Fitting a two-helix minibinder to a Clostridium DUF4143 protein

How can a small protein cover a broad, oily surface and still satisfy the polar groups scattered through it? That is the problem at this site on a DUF4143 domain-containing protein from an unclassified Clostridium, where aromatic and aliphatic side chains mix with charges and exposed backbone. Every structure and change in binding here comes from a computational model judging predicted interfaces, not from measurement.

Target sequence, possibly one domain of the protein: MVIINIYQWFYTSKFVKDCDKLVEFDFTNIKKRQRYFLSDIGMASYVLNKSNILLSESNGVLNETFVYQCLIDKISTVPMFAVYGDGELDFVYRNRENGYVYGIEVKAGKKPGKTITKSLNNGKINFVIYLKGLTEGGVANKIYTIPIYLFPRFEFEDIKNI

Starting binder: MEDVREYLKYVEKRFEEFKKAAKELKEEFPDDEEVKEMIKSINKQFVSLYKILKKELKAEERA

Modelled complex:
């Protein structure tokens, strides 16, 4: 039986997916449904075929939406953002199999976030995934810089802790 | 590789569907702050996508 109302239709028609809130890295108290992202398969397919759209740093909203769509394909849990102190991380993922916590920063015209750096230095996250529009990529310590358009092919498990 | 005109038509159709559904949702839940925030957020994401596709189409037509 299908329960038909406009609210449920919004979710089942792929207009919206939820993003939860992690506060002070307290994984025992995650606040549900704190942000909302457009979830549309046609949009993801187009953006993958037109990587030059992702190179536009002036379009931070679309870049975050694209990263969210890639993230829901990679993880089995509802994606979450994090607040820590007086700042915020765009996304955070805890992999329960390897125990690692990944902080994810989507470039939106901001310099490298002091909050994600503080989170790394304080041992709240193990790795930083730094997604940028224009980059050759690179690894510096535990910071992985990746072009946004390659995020669909990225696997969290490929990151080694040496 | 599909061109930007096909994607723009798709996005326009989905955006119209969203606007109709959002109007109905706001009418059904007029004082629900979660509904208001959800609609606002999704609308902003659609507008952002629509604007970039319009720019891409104009750039292709001028080339």
């Amino acid at each position: 039986m299908v329960i038909i109302n406009i609210y449920q239709w919004f979710y089942t028609s792929k207009f919206v997916k939820d993003c939860d809130k992690l506060v002070e890295f307290d994984f025992t108290n995650i606040k549900k449904r704190q942000r909302y992202f457009l979830s549309d398969i046609g949009m993801a397919s187009y953006v993958l075929n037109k990587s030059n759209i992702l190179l536009s740093e002036s379009n931070g909203v679309l870049n975050e939406t694209f990263v969210y769509q890639c993230l829901i394909d990679k993880i089995s849990t509802v994606p979450m953002f994090a607040v820590y102190g007086d700042g915020e991380l765009d996304f955070v993922y805890r992999n329960r199999e390897n125990g690692y916590v990944y902080g994810i920063e989507v470039k939106a015209g901001k310099k490298p976030g002091k909050t994600i750096t503080k989170s790394l230095n304080n041992g709240k996250i193990n790795f930083v995934i730094y997604l940028k529009g224009l980059t050759e990529g690179g690894v510096a310590n535990k910071i992985y810089t990746i072009p946004i358009y390659l995020f669909p092919r990225f696997e969290f498990e490929d990151i080694k802790n040496i | 590789m599909e061109d930007v005109r096909e994607y723009l038509k798709y996005v326009e159709k989905r955006f119209e569907e969203f606007k109709k559904a959002a109007k109905e949702l706001k009418e059904e839940f007029p004082d629900d702050e979660e509904v208001k925030e959800m609609i606002k957020s999704i609308n902003k994401q659609f507008v952002s996508l629509y604007k970039i596709l319009k720019k891409e189409l104009k750039a292709e037509e001028r080339a």

Each candidate mutates the binder and is compared with the template, the best design so far.

1. Q: Leu25, in the binder's first helix, rests against target Ile6, Tyr7 and Phe10. What does Leu25→Lys do? A: It is predicted to be damaging, and the starting template stays. The model cannot place this candidate reliably, but a charge is probably unwelcome among those nonpolar side chains.

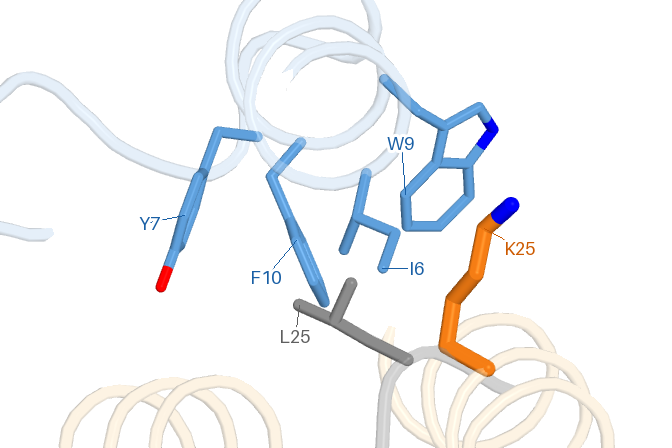
Leu25→Lys beside target Ile6, Tyr7, Trp9 and Phe10, with the old side chain gray, the new one orange and target residues blue. The close-ups each come from a single predicted structure, whose polar contacts are dashed; the text counts only contacts that most of the models share.

2. Q: Phe29, in the loop between the binder's helices, only grazes target Tyr7. How does Phe29→Leu fare? A: Predicted binding is far stronger, and this becomes the template. Leu29 meets target Ile3. Binder Tyr10 trades target Asp40 for Ile41, which also gains contact with binder Phe46 and a backbone hydrogen bond from binder Tyr7, while binder Ser48 eases off target Val61. The smaller side chain may let the whole binder settle differently.

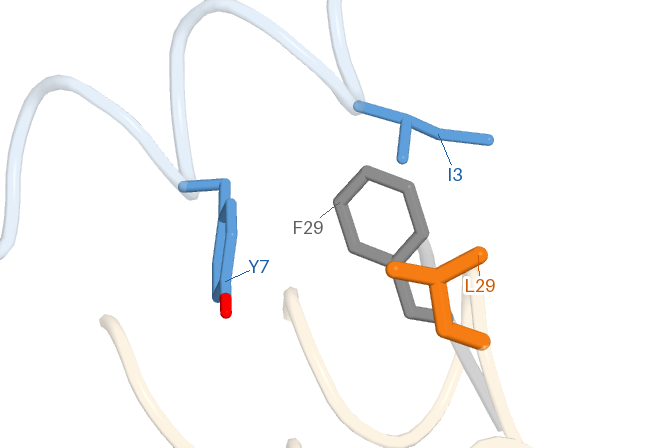
Phe29→Leu with target Ile3 and Tyr7.

3. Q: Glu17 in the binder's first helix lies against target Phe15, and Ser48 in the second brushes target Asn59, Val61 and Leu62. What follows from Glu17→Gln with Ser48→Ala? A: The pair is predicted to be tolerated, with no clear gain, so the template stands. Contacts stay the same, suggesting that neither the charge nor the hydroxyl contributes much.

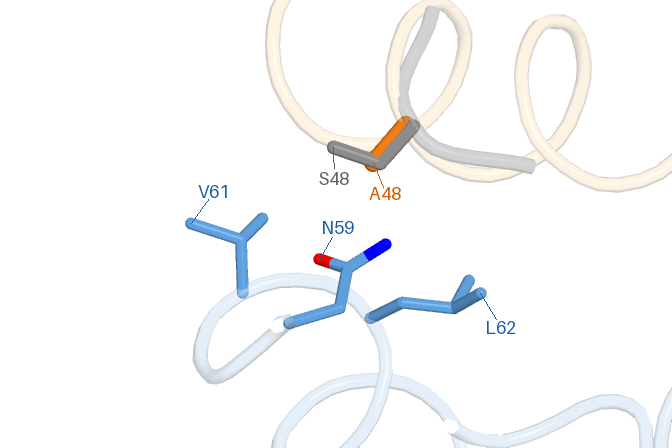
Ser48→Ala near target Asn59, Val61 and Leu62.

4. Q: Binder Asp3 skims target Tyr46 and Lys50, Phe18 sits on target Phe10 and Phe15, Ser48 lies near target Val61, and Glu60 forms a salt bridge with target Lys50. What about Asp3→Thr, Phe18→Arg, Ser48→Val and Glu60→Arg together? A: This candidate is predicted to bind far worse and is dropped. No dependable complex emerges. Putting a charge among aromatic rings and turning a salt bridge into repulsion are both plausible causes, though neither is isolated.

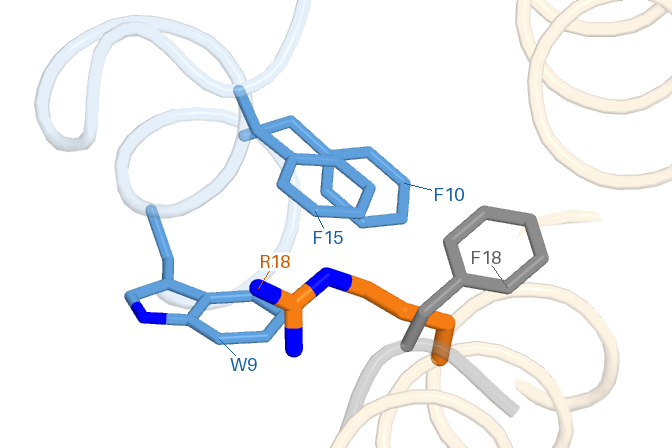
Phe18→Arg beside target Trp9, Phe10 and Phe15.

5. Q: Glu34, early in the binder's second helix, makes glancing contact with target Tyr7, Arg33 and Tyr36. Does Glu34→Arg matter? A: Predicted binding is essentially unchanged, and the template is kept. Arg34 approaches the like charge of target Arg33, and binder Phe46 loses target Ile41. Solvent may soften the repulsion at this edge.

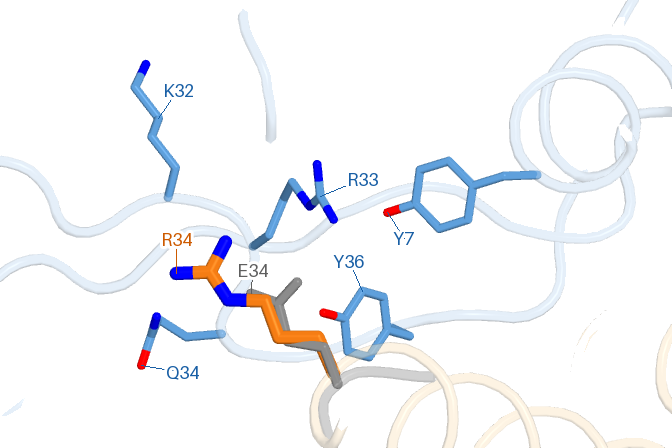
Glu34→Arg near target Tyr7, Arg33, Gln34 and Tyr36.

6. Q: Binder Ala22 grazes target Phe10, Leu25 covers target Ile6, Tyr7 and Phe10, Glu34 lies near target Arg33, and Glu56 hydrogen-bonds to target Tyr46. What comes of Ala22→Asp, Leu25→Val, Glu34→Ser and Glu56→Gly? A: The set is predicted to be severely damaging and is discarded. The binder's placement becomes uncertain. A carboxylate beside a ring, a shorter hydrophobe and a lost hydrogen bond could each contribute.

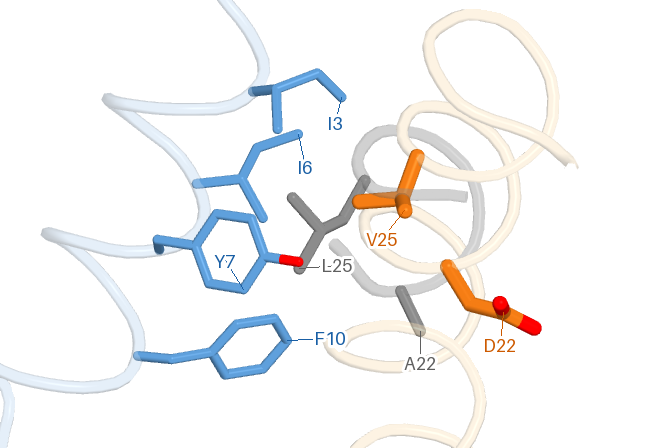
Leu25→Val and Ala22→Asp facing target Ile3, Ile6, Tyr7 and Phe10.

7. Q: With binder Phe18 on target Phe10 and Phe15, and Glu56 bonded to target Tyr46, how do Phe18→Tyr and Glu56→Phe fare? A: Predicted binding is much weaker, so the template holds. The model finds no convincing arrangement. Tyrosine may bury an unpaired hydroxyl, and phenylalanine cannot replace the glutamate's hydrogen bond; either could be responsible.

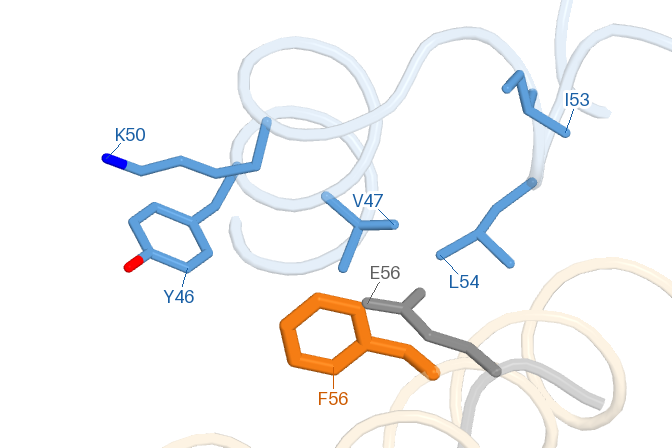
Glu56→Phe near target Tyr46, Lys50, Ile53 and Leu54.

8. Q: Ser41, in the binder's second helix, hydrogen-bonds to the backbone of target Tyr36. What happens with Ser41→Trp? A: The candidate is predicted to bind far worse and is set aside. Trp41 lies across target Arg35, Tyr36 and Phe37, but the hydrogen bond is gone. Binder Tyr7, Tyr10 and Phe46 all leave target Ile41, the tyrosines finding new partners nearby. The bulky ring probably shifts the binder, costing more than its added contact repays.

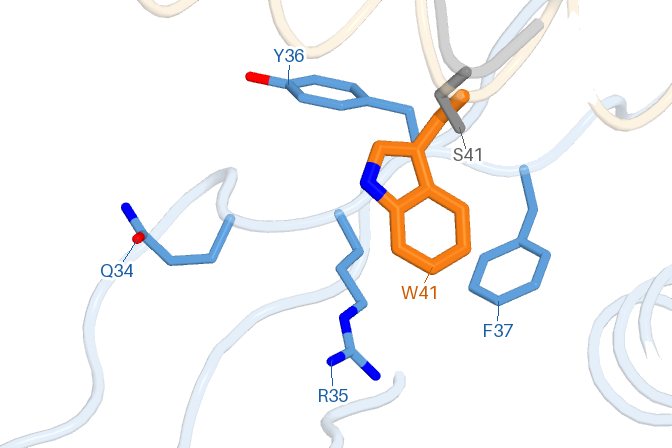
Ser41→Trp along target Gln34, Arg35, Tyr36 and Phe37.

9. Q: Binder Glu17 leans on target Phe15. What does Glu17→Gln do alone? A: It is predicted to be tolerated without benefit, leaving the template in place. Gln17 only brushes target Trp9 and Phe15, so both the charge and the close contact seem dispensable.

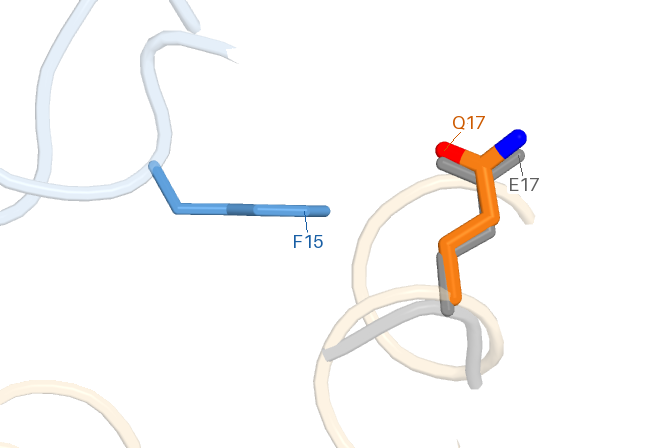
Glu17→Gln beside target Phe15.

10. Q: Binder Val11 grazes target Ile41, Phe18 meets target Phe10 and Phe15, Glu28 touches target Ile3, and Ile42 nestles among target Val16, Tyr36, Phe37 and Leu38. What of Val11→Trp, Phe18→Met, Glu28→Phe and Ile42→Val? A: Together they are predicted to be highly damaging, and none is kept. Without a trustworthy structure the cause is open, but losing a ring at 18 and shortening 42 could leave gaps in the core, while the new rings could crowd their neighbors.

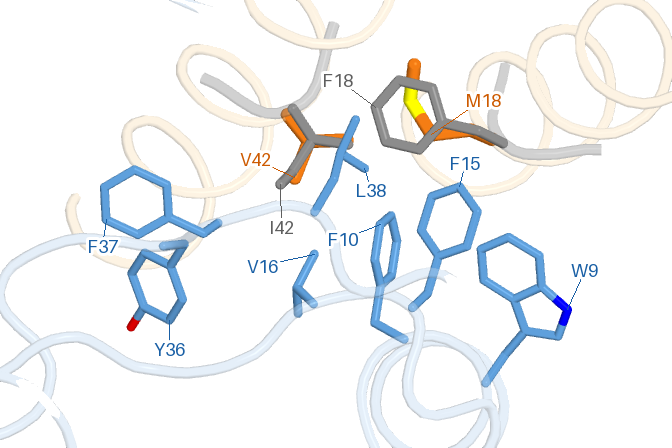
Ile42→Val and Phe18→Met among target Phe10, Phe15, Val16, Tyr36, Phe37 and Leu38.

11. Q: Ala21, in the binder's first helix, contacts target Trp9 and Phe10, and Ile52, in the second, contacts target Ser58 and Leu62. What results from Ala21→Gly with Ile52→Phe? A: The pair is predicted to be advantageous and becomes the template. Phe52 reaches target Ile53, Leu55 and Leu62, binder Ser48 closes on Leu62, and Gly21 retains only light contact. A ring covering this aliphatic patch is an appealing explanation, although the mutations are not tested separately.

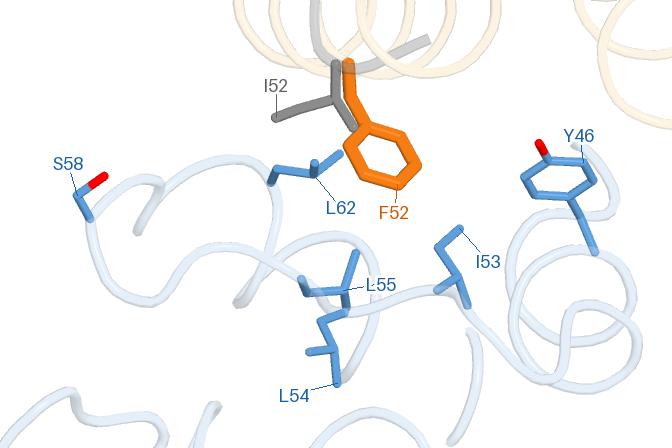
Ile52→Phe with target Ile53, Leu55, Ser58 and Leu62.

12. Q: Binder Glu17 now skims target Trp9 and Phe15, while Lys44, in the second helix, lies against target Val61. How do Glu17→Ala and Lys44→Gln fare? A: Predicted binding is weaker, and the template stays. Ala17 keeps the faint contacts, but Gln44 scarcely reaches Val61. Binder Tyr7, Tyr10 and Arg14 also lose target Ile41, with Tyr7 turning to target Asp40. These losses may explain the decline, but cannot be assigned to either mutation.

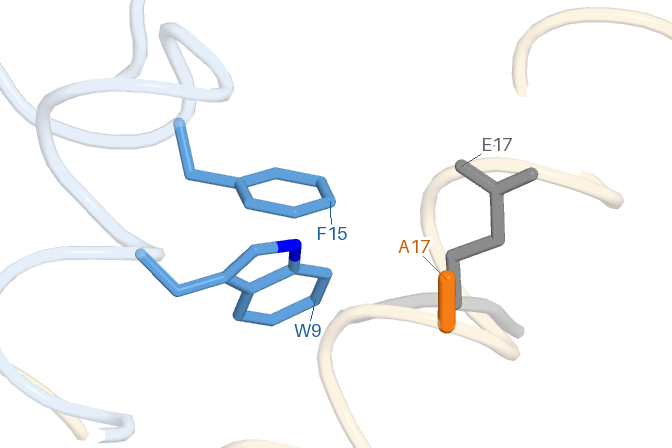
Glu17→Ala near target Trp9 and Phe15.

13. Q: In the binder's first helix, Tyr7 hydrogen-bonds to the backbone of target Ile41 and Met43 and rests on target Gly42 and Tyr46, while Tyr10 covers target Ile41. What do Tyr7→Ile and Tyr10→Ala do? A: The candidate is predicted to bind much worse and is not kept. Ile7 retains only target Tyr46, and Ala10 makes no lasting contact. Binder Val11 moves onto target Ile41, but presumably cannot make up for two rings and the lost hydrogen bonds.

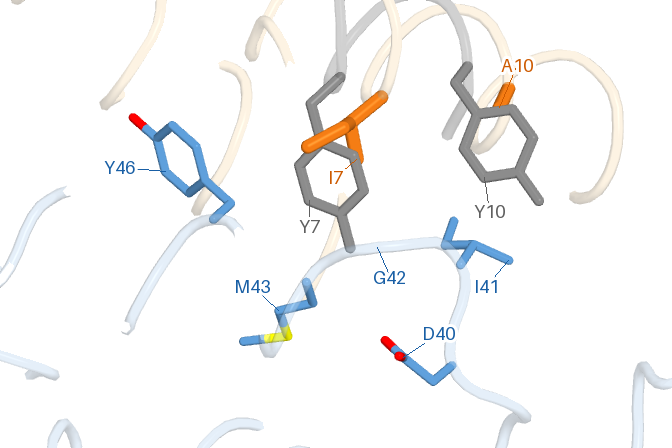
Tyr7→Ile and Tyr10→Ala facing target Asp40, Ile41, Gly42, Met43 and Tyr46.

14. Q: Binder Arg14 hydrogen-bonds to the backbone of target Ser13 and lies on target Phe15 and Ile41; binder Leu25 covers target Ile6, Tyr7 and Phe10. What about Arg14→Val with Leu25→Tyr? A: They are predicted to be damaging, so the template remains. Val14 keeps the nonpolar contacts but cannot make the hydrogen bond, and Tyr25 keeps only Ile6. Either loss may outweigh a new bond from the backbone of binder Glu2 to target Lys50.

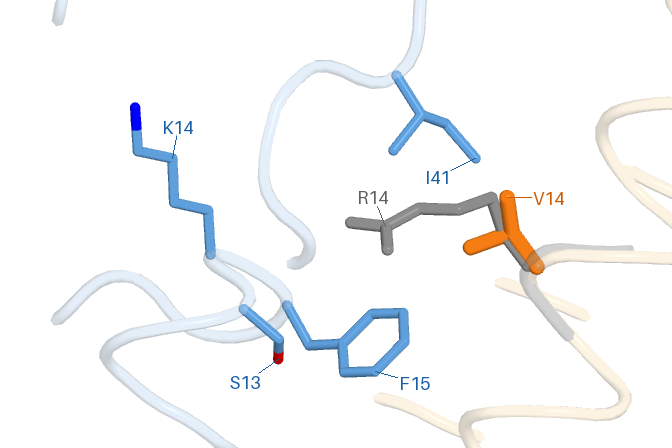
Arg14→Val beside target Ser13, Lys14, Phe15 and Ile41.

15. Q: Binder Glu34 now hydrogen-bonds to target Tyr36 and Val35 touches target Tyr7, while Arg5 and Glu37 have no consistent partners on the target. What follows from Arg5→Lys, Glu34→Arg, Val35→Gly and Glu37→Asp? A: This candidate is predicted to bind better and becomes the template. Lys5 stays clear of the target, and the other three touch it only lightly. Binder Arg14 gains a bond to the backbone of target Lys14, and binder Glu24 meets target Ile6. These contacts do not clearly explain the gain, and Glu34→Arg alone made no difference on an earlier template.

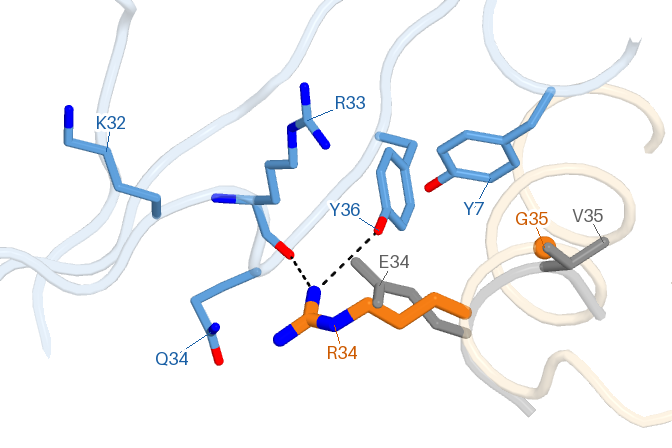
Glu34→Arg and Val35→Gly near target Tyr7, Arg33, Gln34 and Tyr36.

16. Q: Binder Ser48 now sits against target Val61 and Leu62. What does Ser48→Ala do here? A: It is predicted to be tolerated, with no real change, and serine stays. Ala48 keeps both contacts, again suggesting that the hydroxyl adds little.

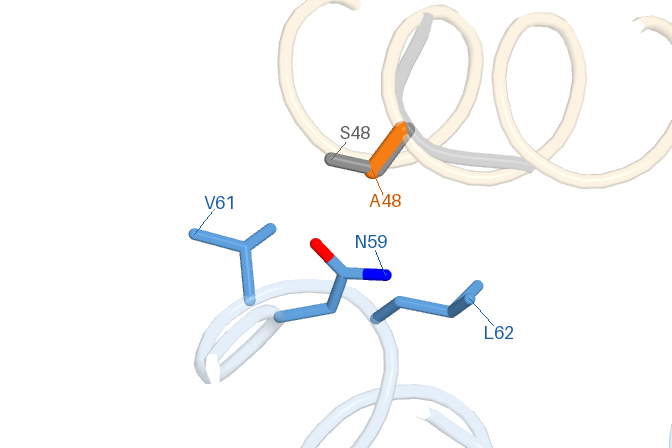
Ser48→Ala with target Asn59, Val61 and Leu62.

The best design is candidate 15, which has a confidently modelled interface and is predicted to bind far better than the start. It carries Arg5→Lys, Ala21→Gly, Phe29→Leu, Glu34→Arg, Val35→Gly, Glu37→Asp and Ile52→Phe.

Its sequence: MEDVKEYLKYVEKRFEEFKKGAKELKEELPDDERGKDMIKSINKQFVSLYKFLKKELKAEERA

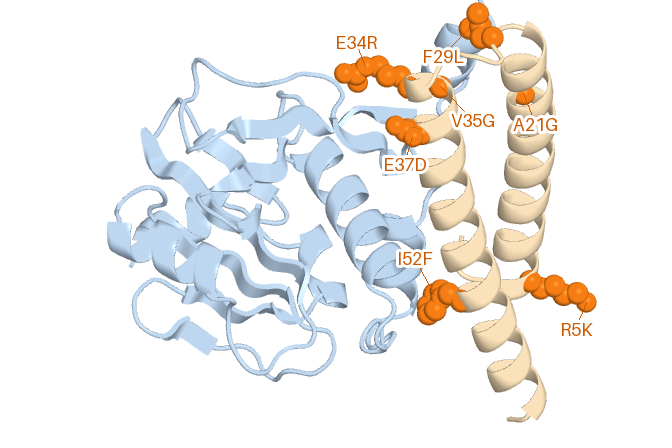
The whole final complex, with the target pale blue, the binder pale orange and side chains that differ from the start as orange spheres.

What does this target want? The predictions favor nonpolar side chains over its oily patches: binder Leu25 on target Ile6, Tyr7 and Phe10, Phe18 on target Phe10 and Phe15, and Ile42 along the target strand from Tyr36 to Leu38. They favor leucine over phenylalanine at binder position 29 and, less certainly, phenylalanine at 52. Binder Met38, Gln45, Phe46 and Leu49 also carry the modelled interface, but are never varied.

The favored designs pair this packing with hydrogen bonds to the target's backbone from binder Tyr7, Arg14, Ser41 and Gln45. They also keep binder Tyr10 on target Ile41, Lys44 on target Val61 and Glu60 opposite target Lys50. Binder position 17 accepts glutamate or glutamine, 34 glutamate or arginine, and 48 serine or alanine. The predictions argue against lysine at 25 and tryptophan at 41. On the weaker evidence of combined mutations, they also discourage replacing Phe18 or Glu56, or removing the binder's tyrosines at 7 and 10.